Swapping antibody residues against Gll1679 protein, step by step

The target is Gll1679 protein, from Bacteria: MSSFVLDCSIAICWCIEDEATPQTDALLERLRDEGAIVPPLWYFELGNVLLQAERRGRLNAAQVSARLGLIAELPISSDEGRAARALHETLLLARGEKLTLYDAAYLELAMRRALPIATKDSALRAAALRVGVDVLPP

The starting binder is an antibody Fv, with heavy-chain residues marked H: and light-chain residues L:, numbered sequentially along each chain: VH: EVKLVESGGGLVKPGGSLKLSCAASGFTISNAVMSWVRQTADKRLEWVASIRYNGSISYSGSVKGRFTISRDIARNILYLQMSSLRSEDTAMYYCAREGSDFVWFAYWGQGTLVTVSA VL: DVVVTQTPLSLPVSLGDQASISCRSSQSLFDSRLDNNLEWYLQKPGQSPKLLIYKVSNRASGVPDRFSGSGSGTDFTLKISRVEAEDLGVYYCFQEYQGTLTFGGGTKLEIK

The two are predicted to dock like this:
């Protein structure tokens, strides 16, 4: 059971200590208790964040592996819906809200599941509010 | 509060050397990607060099082999050692620090002027 | 090598006008969530550059909502919906692509 849609911008705060805030720490505790759901692209975005951290020398390869291991222990579920089904609605939403397709994938999931979205991305936060999706942290 | 203060600029002849400093406060200098960015009189900006968390370094092609970026972690100072200076190196040199979300230049110092002239 | 071209080089405006600045890259960028970013900086007269926009469309802290960024691929745009006197200065786009860091040539926003 999942209580919110998790954008990668929030998960960065759990993998990279200097990015953490009290609000994102509270979301981690909520995640542990209630779970979160992500679109499948979330895993590629997380991988890209960790790769960028490695390229900046902030993490070495072993530390990246450790972060992946920690994330794997969290109650995060992937949206197992058919990709072709979600793609049409995601495209319509991206056009209508002037989002990238990737931002729209998170918002479409939140709308379809009637869940709030946890994100720090300003365009995604604004779009969520316009379509009546609650945003975390408030 | 993050503060960056550059110093060490001045007038130097072609072929000469100069060492710039950037005193950092409000963070530990090895916990951020640090960069030098310069601005020529025509207002163009050019990235010069960066040093990463782990000490790995990148240079722009225009300065590679002549400039050396380094840092003193104990004193929290970023350096740019410039050698074989040319007139085209005349610029305002800014110290800059990365920001959240891998932003490259979220914090800037006020700059230090380097003039290379006969 | 990556070439980043800004247009126009000078943009005279009246206060209250909309302004639009273009940034074109010789290399295609993927979406900001999967690749390194296109950023916008403003340098006001007598000041150091200051971050306005990162990851194509995200406003930095304290940046008014009259500033918006958009674009994808090779073409990016910064828009100012109603120019104010404090917006005058030189605007730079900045790109990272595969470790190469490049500024555009700048666009001077000035009173007509």
């Amino acid at each position: 059971m999942s209580s919110f849609v998790l954008d990668c911008s929030i998960a960065i705060c759990w993998c990279i200590e200097d990015e953490a805030t009290p609000q994102t720490d509270a979301l981690l505790e909520r995640l542990r208790d209630e779970g979160a759901i992500v679109p499948p692209l979330w895993y590629f975005e997380l991988g890209n964040v960790l790769l960028q951290a490695e390229r900046r020398g902030r993490l070495n390869a072993a530390q990246v592996s450790a972060r992946l291991g920690l994330i794997a222990e969290l109650p995060i579920s992937s949206d197992e819906g058919r990709a072709a089904r979600a793609l049409h609605e995601t495209l319509l939403l991206a056009r209508g809200e002037k989002l990238t397709l990737y931002d729209a994938a998170y918002l479409e999931l939140a709308m379809r599941r009637a869940l709030p979205i946890a994100t720090k991305d300003s365009a995604l936060r604004a779009a969520a509010l316009r379509v009546g999706v609650d945003v975390l942290p408030p | 509060e993050v503060k960056l203060v550059e110093s060490g600029g001045g007038l130097v002849k072609p072929g000469g050397s100069l060492k710039l400093s950037c005193a950092a406060s409000g963070f530990t200098i090895s916990n951020a990607v640090m960069s030098w960015v310069r601005q020529t009189a025509d207002k163009r900006l050019e990235w010069v060099a960066s040093i990463r968390y782990n000490g790995s370094i990148s240079y722009s092609g225009s300065v590679k082999g002549r400039f050396t970026i380094s840092r003193d972690i104990a004193r929290n100072i970023l350096y740019l050692q410039m050698s074989s200076l040319r007139s085209e190196d005349t610029a305002m040199y800014y110290c800059a620090r990365e920001g959240s979300d891998f932003v490259w230049f979220a914090y800037w110092g006020q700059g230090t002027l380097v003039t290379v002239s006969a | 090598d990556v070439v980043v071209t800004q247009t126009p080089l000078s943009l005279p405006v009246s206060l209250g006008d909309q302004a639009s600045i273009s940034c074109r890259s010789s290399q295609s960028l993927f979406d900001s969530r999967l690749d390194n970013n296109l950023e916008w900086y403003l340098q006001k007269p007598g000041q150091s550059p200051k971050l306005l926009i990162y990851k194509v469309s995200n406003r930095a802290s304290g940046v008014p909502d009259r500033f918006s960024g958009s674009g994808s691929g090779t073409d990016f745009t910064l828009k100012i919906s109603r120019v104010e006197a404090e917006d005058l200065g030189v605007y730079y786009c900045f790109q990272e692509y595969q470790g190469t860091l490049t500024f555009g040539g700048g666009t001077k926003l000035e009173i007509k």

Every structure and every verdict on binding in this text comes from computation, not from an experiment.

What happens when H:R52Y + H:S100R are made together in the starting design? H:Arg52, in CDR-H2, hydrogen-bonds to the backbone of target Arg55 and rests against target Arg56. H:Ser100, in CDR-H3, hydrogen-bonds to target Glu19.

Result: Predicted binding is improved, and this pair enters the working design. H:Tyr52 keeps its contact with target Arg56. H:Arg100 forms a salt bridge with target Glu19 and reaches the backbone of target Asp18 and Glu19. The positive charge probably suits this acidic patch, though the two swaps are not separated here. A salt bridge from L:Glu96 to target Arg56 is lost.

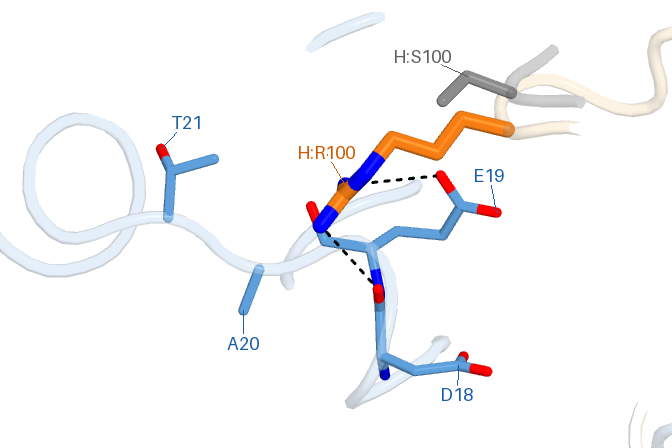
Close-up of H:S100R near target Asp18, Glu19, Ala20 and Thr21, with the old side chain in gray, the new one in orange and the target's residues in blue. These views use one predicted model apiece and draw its polar contacts as dashes; a bond that most other predictions lack is treated as absent in the text.

What does H:A32F do on its own? H:Ala32 sits in CDR-H1 and makes no lasting contact with the target.

Result: This swap is predicted to weaken binding greatly, so the working design stays as it is. H:Phe32 finds no steady target partner either. The contacts do not explain the size of the drop.

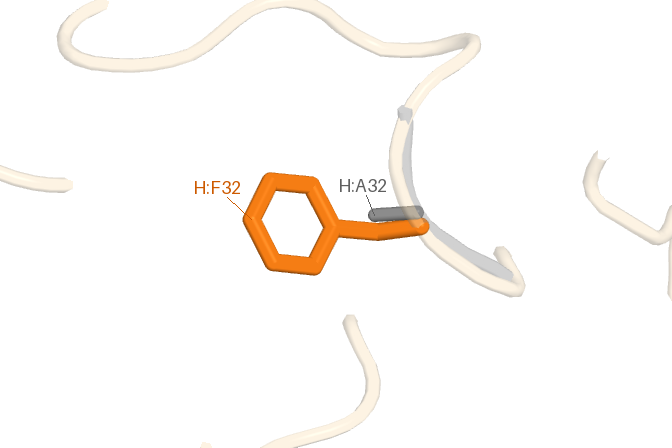
Close-up of H:A32F, with no target residue close enough to be drawn.

Does L:D35N change anything? L:Asp35, in CDR-L1, only grazes target Asn48.

Result: Predicted binding is unchanged, and the swap is not carried forward. L:Asn35 grazes the same target residue. Removing the negative charge seems to matter little here, perhaps because the side chain has no strong partner to lose.

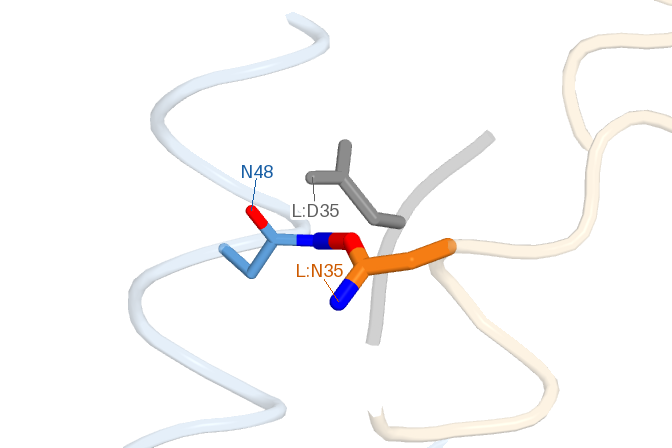
Close-up of L:D35N near target Asn48.

How does the working design respond to H:Y53R + H:D101S + H:F102Y? H:Tyr53, in CDR-H2, lies against target Arg56, Gly57 and Arg58, hydrogen-bonds to Arg58 and shares a backbone-to-backbone bond with Arg56. In CDR-H3, H:Asp101 pairs with target Lys120 and bonds through its backbone to Glu19, despite sharing that residue's negative charge. H:Phe102 fills a site lined by target Ile12, Ile16, Val49, Gln52, Ala53 and Arg56, and its backbone bonds to Arg56.

Result: Predicted affinity is far lower, and none of the three is kept. The model cannot place the altered binder reliably, so no new contacts can be read. H:Arg53 would bring positive charge towards target Arg56 and Arg58, a plausible handicap, but the blame cannot be divided among the swaps.

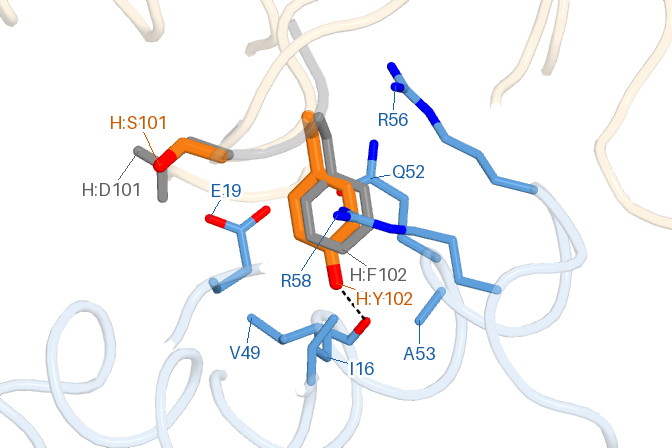
Close-up of H:F102Y and H:D101S near target residues including Glu19, Val49, Ala53 and Arg56.

What if H:A32F is combined with L:R33S + L:D35N? H:Ala32 still lacks a steady contact, and L:Asp35 still grazes target Asn48. L:Arg33, in CDR-L1, forms salt bridges with target Asp7, Glu45 and Asp103 and rests on Tyr106.

Result: The modelled interface deteriorates badly, and the working design stands. L:Ser33 touches only target Tyr102, while L:Asn35 gains a hydrogen bond to Gln52. Losing the positive charge beside three acids probably hurts, but H:A32F alone already gives a large predicted loss, so the share due to L:R33S is unknown.

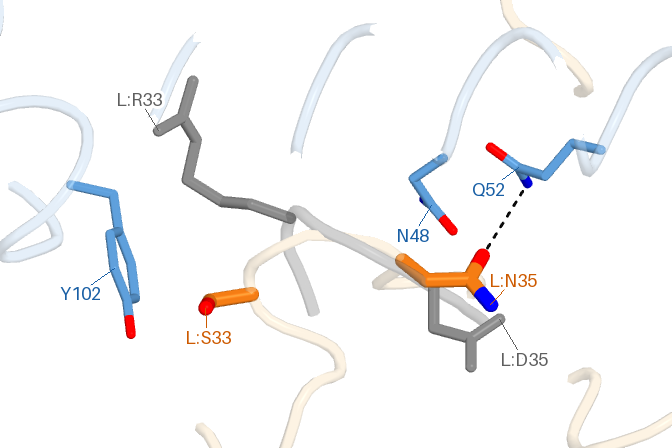
Close-up of L:R33S and L:D35N near target Asn48, Gln52 and Tyr102, with the old binder laid onto the new pose.

What about H:I29N + H:A32F + H:Y53G? H:Ile29 and H:Ala32, both in CDR-H1, have no steady target contact. H:Tyr53 makes the contacts with target Arg56, Gly57 and Arg58 described earlier.

Result: The trio is expected to be a stronger binder and becomes part of the working design. H:Asn29 hydrogen-bonds to target Asp18, H:Phe32 now lies against Asp18 and Arg58, and H:Gly53 keeps only the backbone bond to Arg56. H:Glu98 also gains a salt bridge with Arg58, while H:Arg100 loses its bonds to Glu19. Phe32 finds a surface here that it lacked alone, so its companions probably matter, though which one does is unresolved.

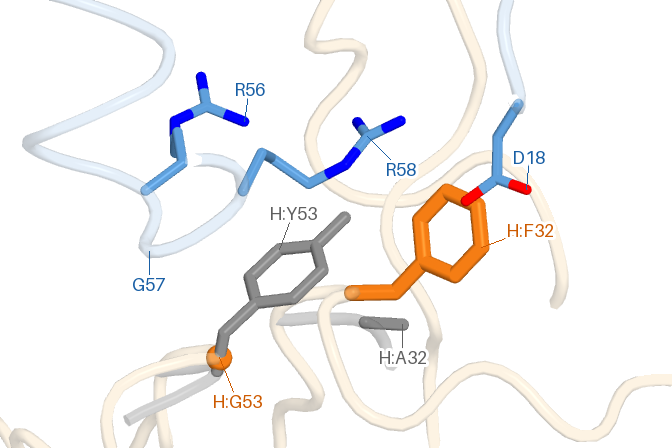
Close-up of H:Y53G and H:A32F near target Asp18, Arg56, Gly57 and Arg58.

Can H:N29G + L:N58R be accommodated? H:Asn29 bonds to target Asp18. L:Asn58, in CDR-L2, rests on target Asp121 and hydrogen-bonds to the backbone of Ser122.

Result: Predicted binding is reduced, and both swaps are dropped. H:Gly29 loses its contact. L:Arg58 gains a salt bridge with target Asp121 but gives up the bond to Ser122. H:Asn31 picks up a bond to Asp18 elsewhere. With gains and losses mixed, the contacts do not settle the cause.

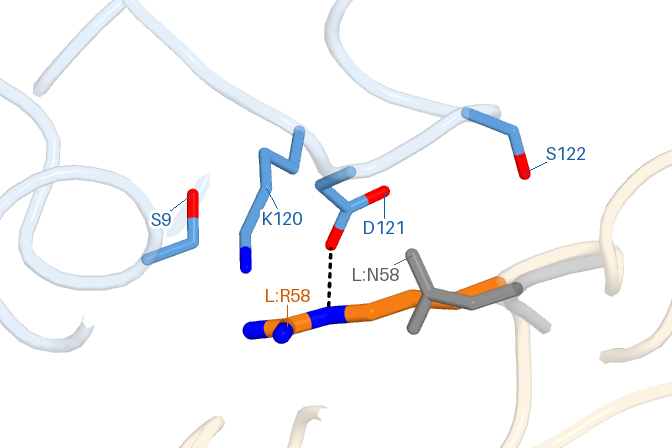
Close-up of L:N58R near target Ser9, Lys120, Asp121 and Ser122.

What do H:Y52D + H:D101T + L:D35E do together? H:Tyr52 lies against target Arg56, H:Asp101 pairs with target Lys120 and bonds to Glu19 through its backbone, and L:Asp35 rests on target Asn48.

Result: This is predicted to weaken binding greatly, and the working design is retained. No dependable placement is modelled for the new residues. H:Thr101 has no charge to offer Lys120, which may contribute, but three swaps came at once.

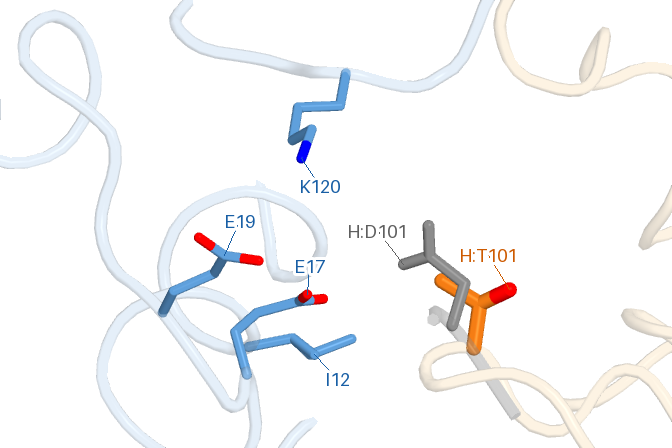
Close-up of H:D101T near target Ile12, Glu17, Glu19 and Lys120.

How does H:Y52E + H:F102P fare? H:Tyr52 rests on target Arg56. H:Phe102 sits among target Ile12, Ile16, Gln52, Ala53 and Arg56, with its backbone bonded to Arg56.

Result: Predicted affinity is much lower, and neither swap is carried forward. The model again offers no pose worth reading. H:Pro102 is smaller than phenylalanine and not aromatic, so it probably fills the site poorly, although H:Y52E may share the blame.

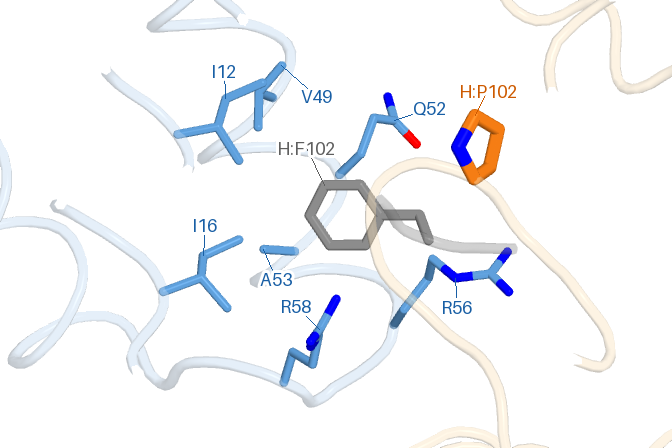
Close-up of H:F102P near target residues including Ile12, Ile16, Ala53 and Arg56.

What does L:D35W do alone? L:Asp35 rests on target Asn48.

Result: The modelled interface improves, and the tryptophan joins the working design. L:Trp35 hydrogen-bonds to target Gln52 and lies against Gln52 and Arg56. H:Arg100 also gains a bond to the backbone of target Ala20, while H:Gly53 loses its backbone bond to Arg56 and L:Asn37 its bond to Gln52. A large aromatic side chain likely covers more of the target than the small acid did.

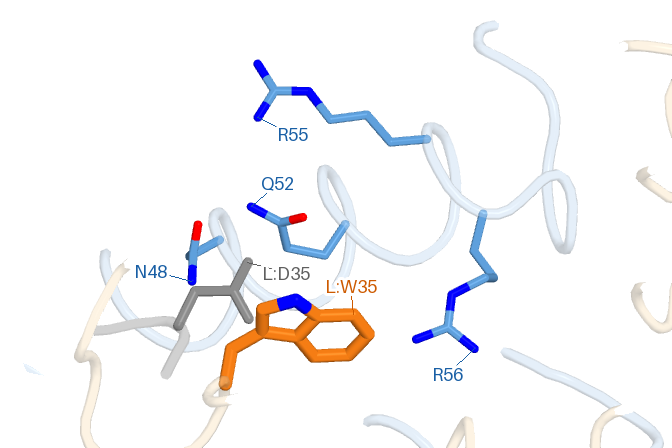
Close-up of L:D35W near target Asn48, Gln52, Arg55 and Arg56.

What follows from H:F32M + H:G99E + H:V103L? H:Phe32 lies against target Asp18 and Arg58. H:Gly99, in CDR-H3, is in slight contact with target Glu19 and Arg58, and H:Val103, also in CDR-H3, has no steady contact.

Result: The triple swap is expected to be a far weaker binder, so the working design remains. H:Met32 keeps Arg58 but loses Asp18, H:Glu99 has no steady contact, and H:Leu103 only brushes Arg56. Methionine lacks the aromatic ring, a possible part of the loss, but no swap is isolated.

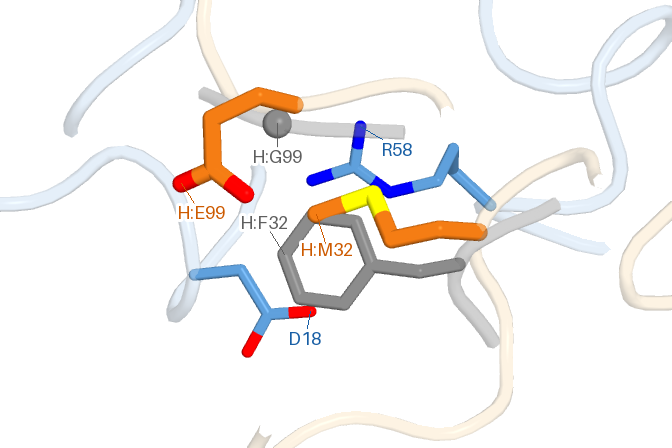
Close-up of H:F32M and H:G99E near target Asp18 and Arg58.

And H:N29L + H:F32G + H:F102M? H:Asn29 no longer has a steady contact in the working design. H:Phe32 touches target Asp18 and Arg58, and H:Phe102 touches Ile12, Ile16, Ala53, Arg56 and Arg58, with a backbone bond to Arg56.

Result: Predicted binding is greatly reduced, and all three are rejected. H:Leu29 stays without a partner and H:Gly32 is left with faint contacts. H:Met102 keeps Ala53, Arg56 and the backbone bond but loses both isoleucines and Arg58. Removing two aromatic side chains probably costs contact surface.

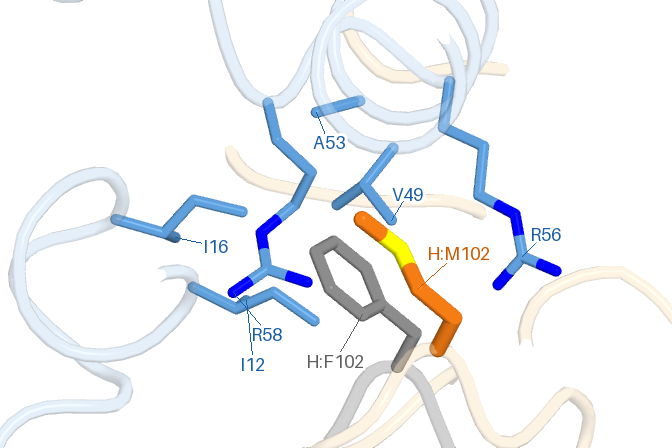
Close-up of H:F102M near target residues including Ile12, Ile16, Ala53 and Arg56.

How much depends on H:Arg100, tested by H:R100G? This CDR-H3 side chain hydrogen-bonds to the backbone of target Asp18 and Ala20 and rests on Glu19.

Result: Predicted affinity is far lower, and the arginine stays. H:Gly100 has only a faint contact with Glu19, and L:Trp35 also loses its bond to Gln52. As this is a single swap, it points directly at the arginine, whose long, positive side chain likely suits the acidic patch.

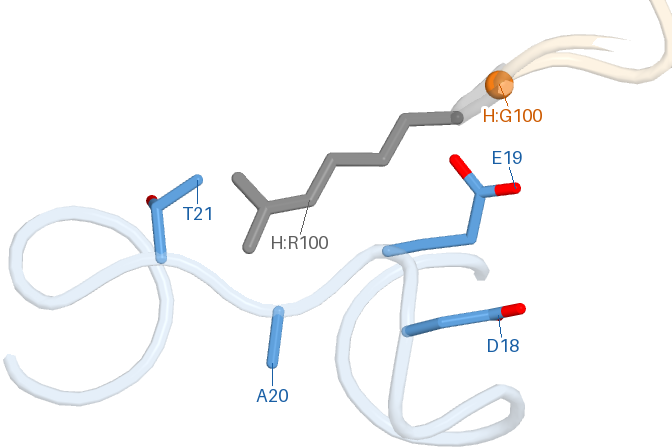
Close-up of H:R100G near target Asp18, Glu19, Ala20 and Thr21.

Can H:Y52L + H:E98D preserve the contacts with the target's arginines? H:Tyr52 rests on target Arg56. H:Glu98, in CDR-H3, forms salt bridges with Arg56 and Arg58.

Result: The modelled interface deteriorates greatly, and the pair is discarded. H:Leu52 still rests on Arg56, but H:Asp98 only skims the two arginines, without a salt bridge. Aspartate has the same charge on a shorter side chain, so reach may be the problem, with some effect from H:Y52L possible.

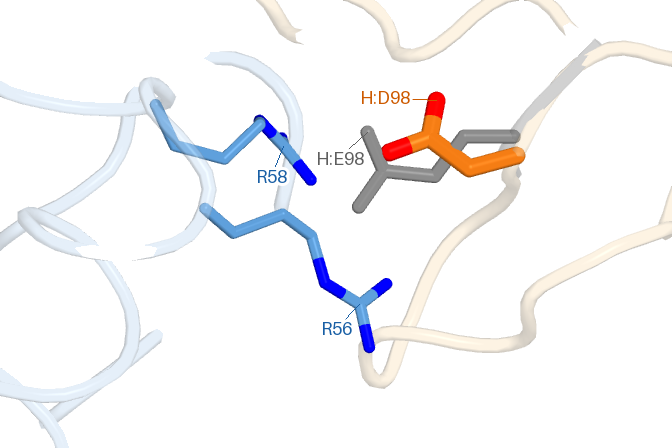
Close-up of H:E98D near target Arg56 and Arg58.

Does H:N29K matter? H:Asn29 has no steady target contact.

Result: Predicted binding stays about the same, and asparagine is kept. H:Lys29 finds no steady partner either, while L:Asn58 gains a hydrogen bond to target Ser122. With no contact at position 29 before or after, a neutral outcome is unsurprising.

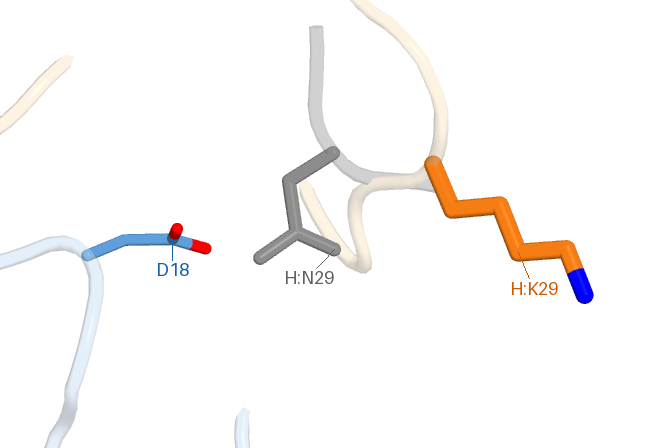
Close-up of H:N29K near target Asp18.

What do H:F32Q + H:G99A do? H:Phe32 rests on target Asp18 and Arg58, and H:Gly99 lightly meets Glu19 and Arg58.

Result: The pair is predicted to weaken binding, and the working design is unchanged. H:Gln32 gains a hydrogen bond to Asp18 and still touches Arg58, while H:Ala99 behaves much like glycine. H:Arg100 loses its bond to the backbone of Asp18. The new bond evidently does not compensate, perhaps because glutamine lacks the aromatic ring, but the swaps are not separated.

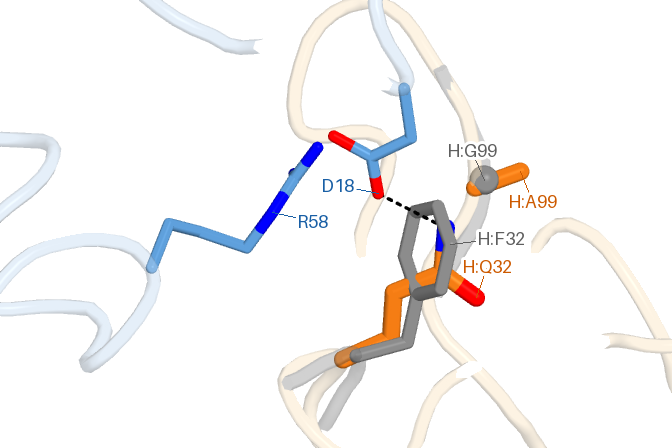
Close-up of H:F32Q and H:G99A near target Asp18 and Arg58.

What happens with H:E98L + L:F30N? H:Glu98 holds its salt bridges with target Arg56 and Arg58. L:Phe30, in CDR-L1, only grazes target Asn48.

Result: This pair is expected to be a much weaker binder, and it is not adopted. The model gives no reliable placement for either new residue. Leucine carries no charge to pair with the two arginines, a likely contributor, though L:F30N is not tested apart.

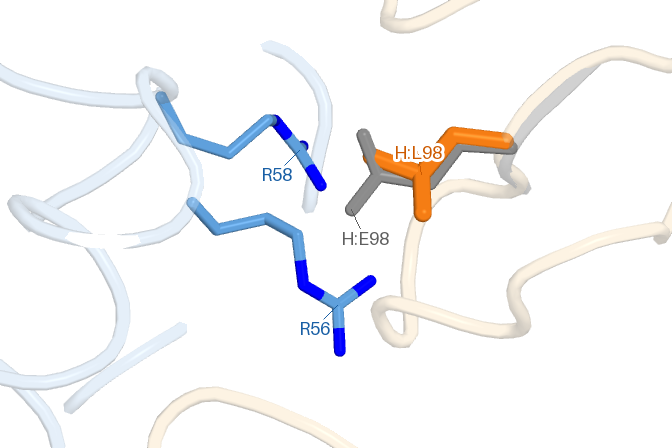
Close-up of H:E98L near target Arg56 and Arg58, with the variant laid onto the earlier design's pose.

The overall best is therefore the working design carrying H:R52Y + H:S100R, H:I29N + H:A32F + H:Y53G and L:D35W, with much higher predicted affinity than the start: VH: EVKLVESGGGLVKPGGSLKLSCAASGFTNSNFVMSWVRQTADKRLEWVASIYGNGSISYSGSVKGRFTISRDIARNILYLQMSSLRSEDTAMYYCAREGRDFVWFAYWGQGTLVTVSA VL: DVVVTQTPLSLPVSLGDQASISCRSSQSLFDSRLWNNLEWYLQKPGQSPKLLIYKVSNRASGVPDRFSGSGSGTDFTLKISRVEAEDLGVYYCFQEYQGTLTFGGGTKLEIK

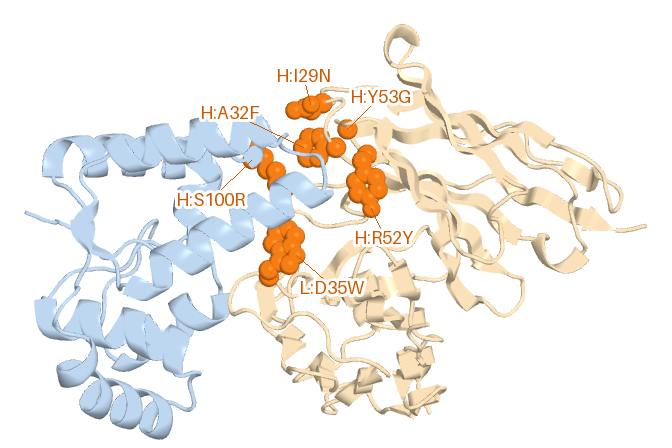
The whole final complex, with the target in pale blue, the binder in pale orange and the side chains that differ from the start as orange spheres.

What does this target want from a binder? The predictions favor a long, positive side chain at H:100, facing target Asp18 and Glu19; this is the best-supported lesson, since glycine there is costly by itself. They also favor a large aromatic at L:35, against target Gln52 and Arg56, where asparagine in place of aspartate made no difference.

Other lessons rest on combined swaps and are less certain. Glutamate at H:98 appears to suit target Arg56 and Arg58, while aspartate and leucine both accompany large predicted losses. Phenylalanine at H:102 appears to suit the pocket around target Ile12, Ile16 and Ala53; tyrosine, proline and methionine all appear in much weaker designs. Tyrosine at H:52 and aspartate at H:101 are likewise best left alone. Phenylalanine at H:32 depends on its surroundings: it is harmful alone in the early design, yet part of a favorable trio with H:Asn29 and H:Gly53. L:Arg33 faces several target acids and looks worth keeping, though its own contribution is never isolated.

The predictions advise against adding positive charge near target Arg56 and Arg58, shortening the acid that pairs with them, or trading aromatic contact for a single new polar bond.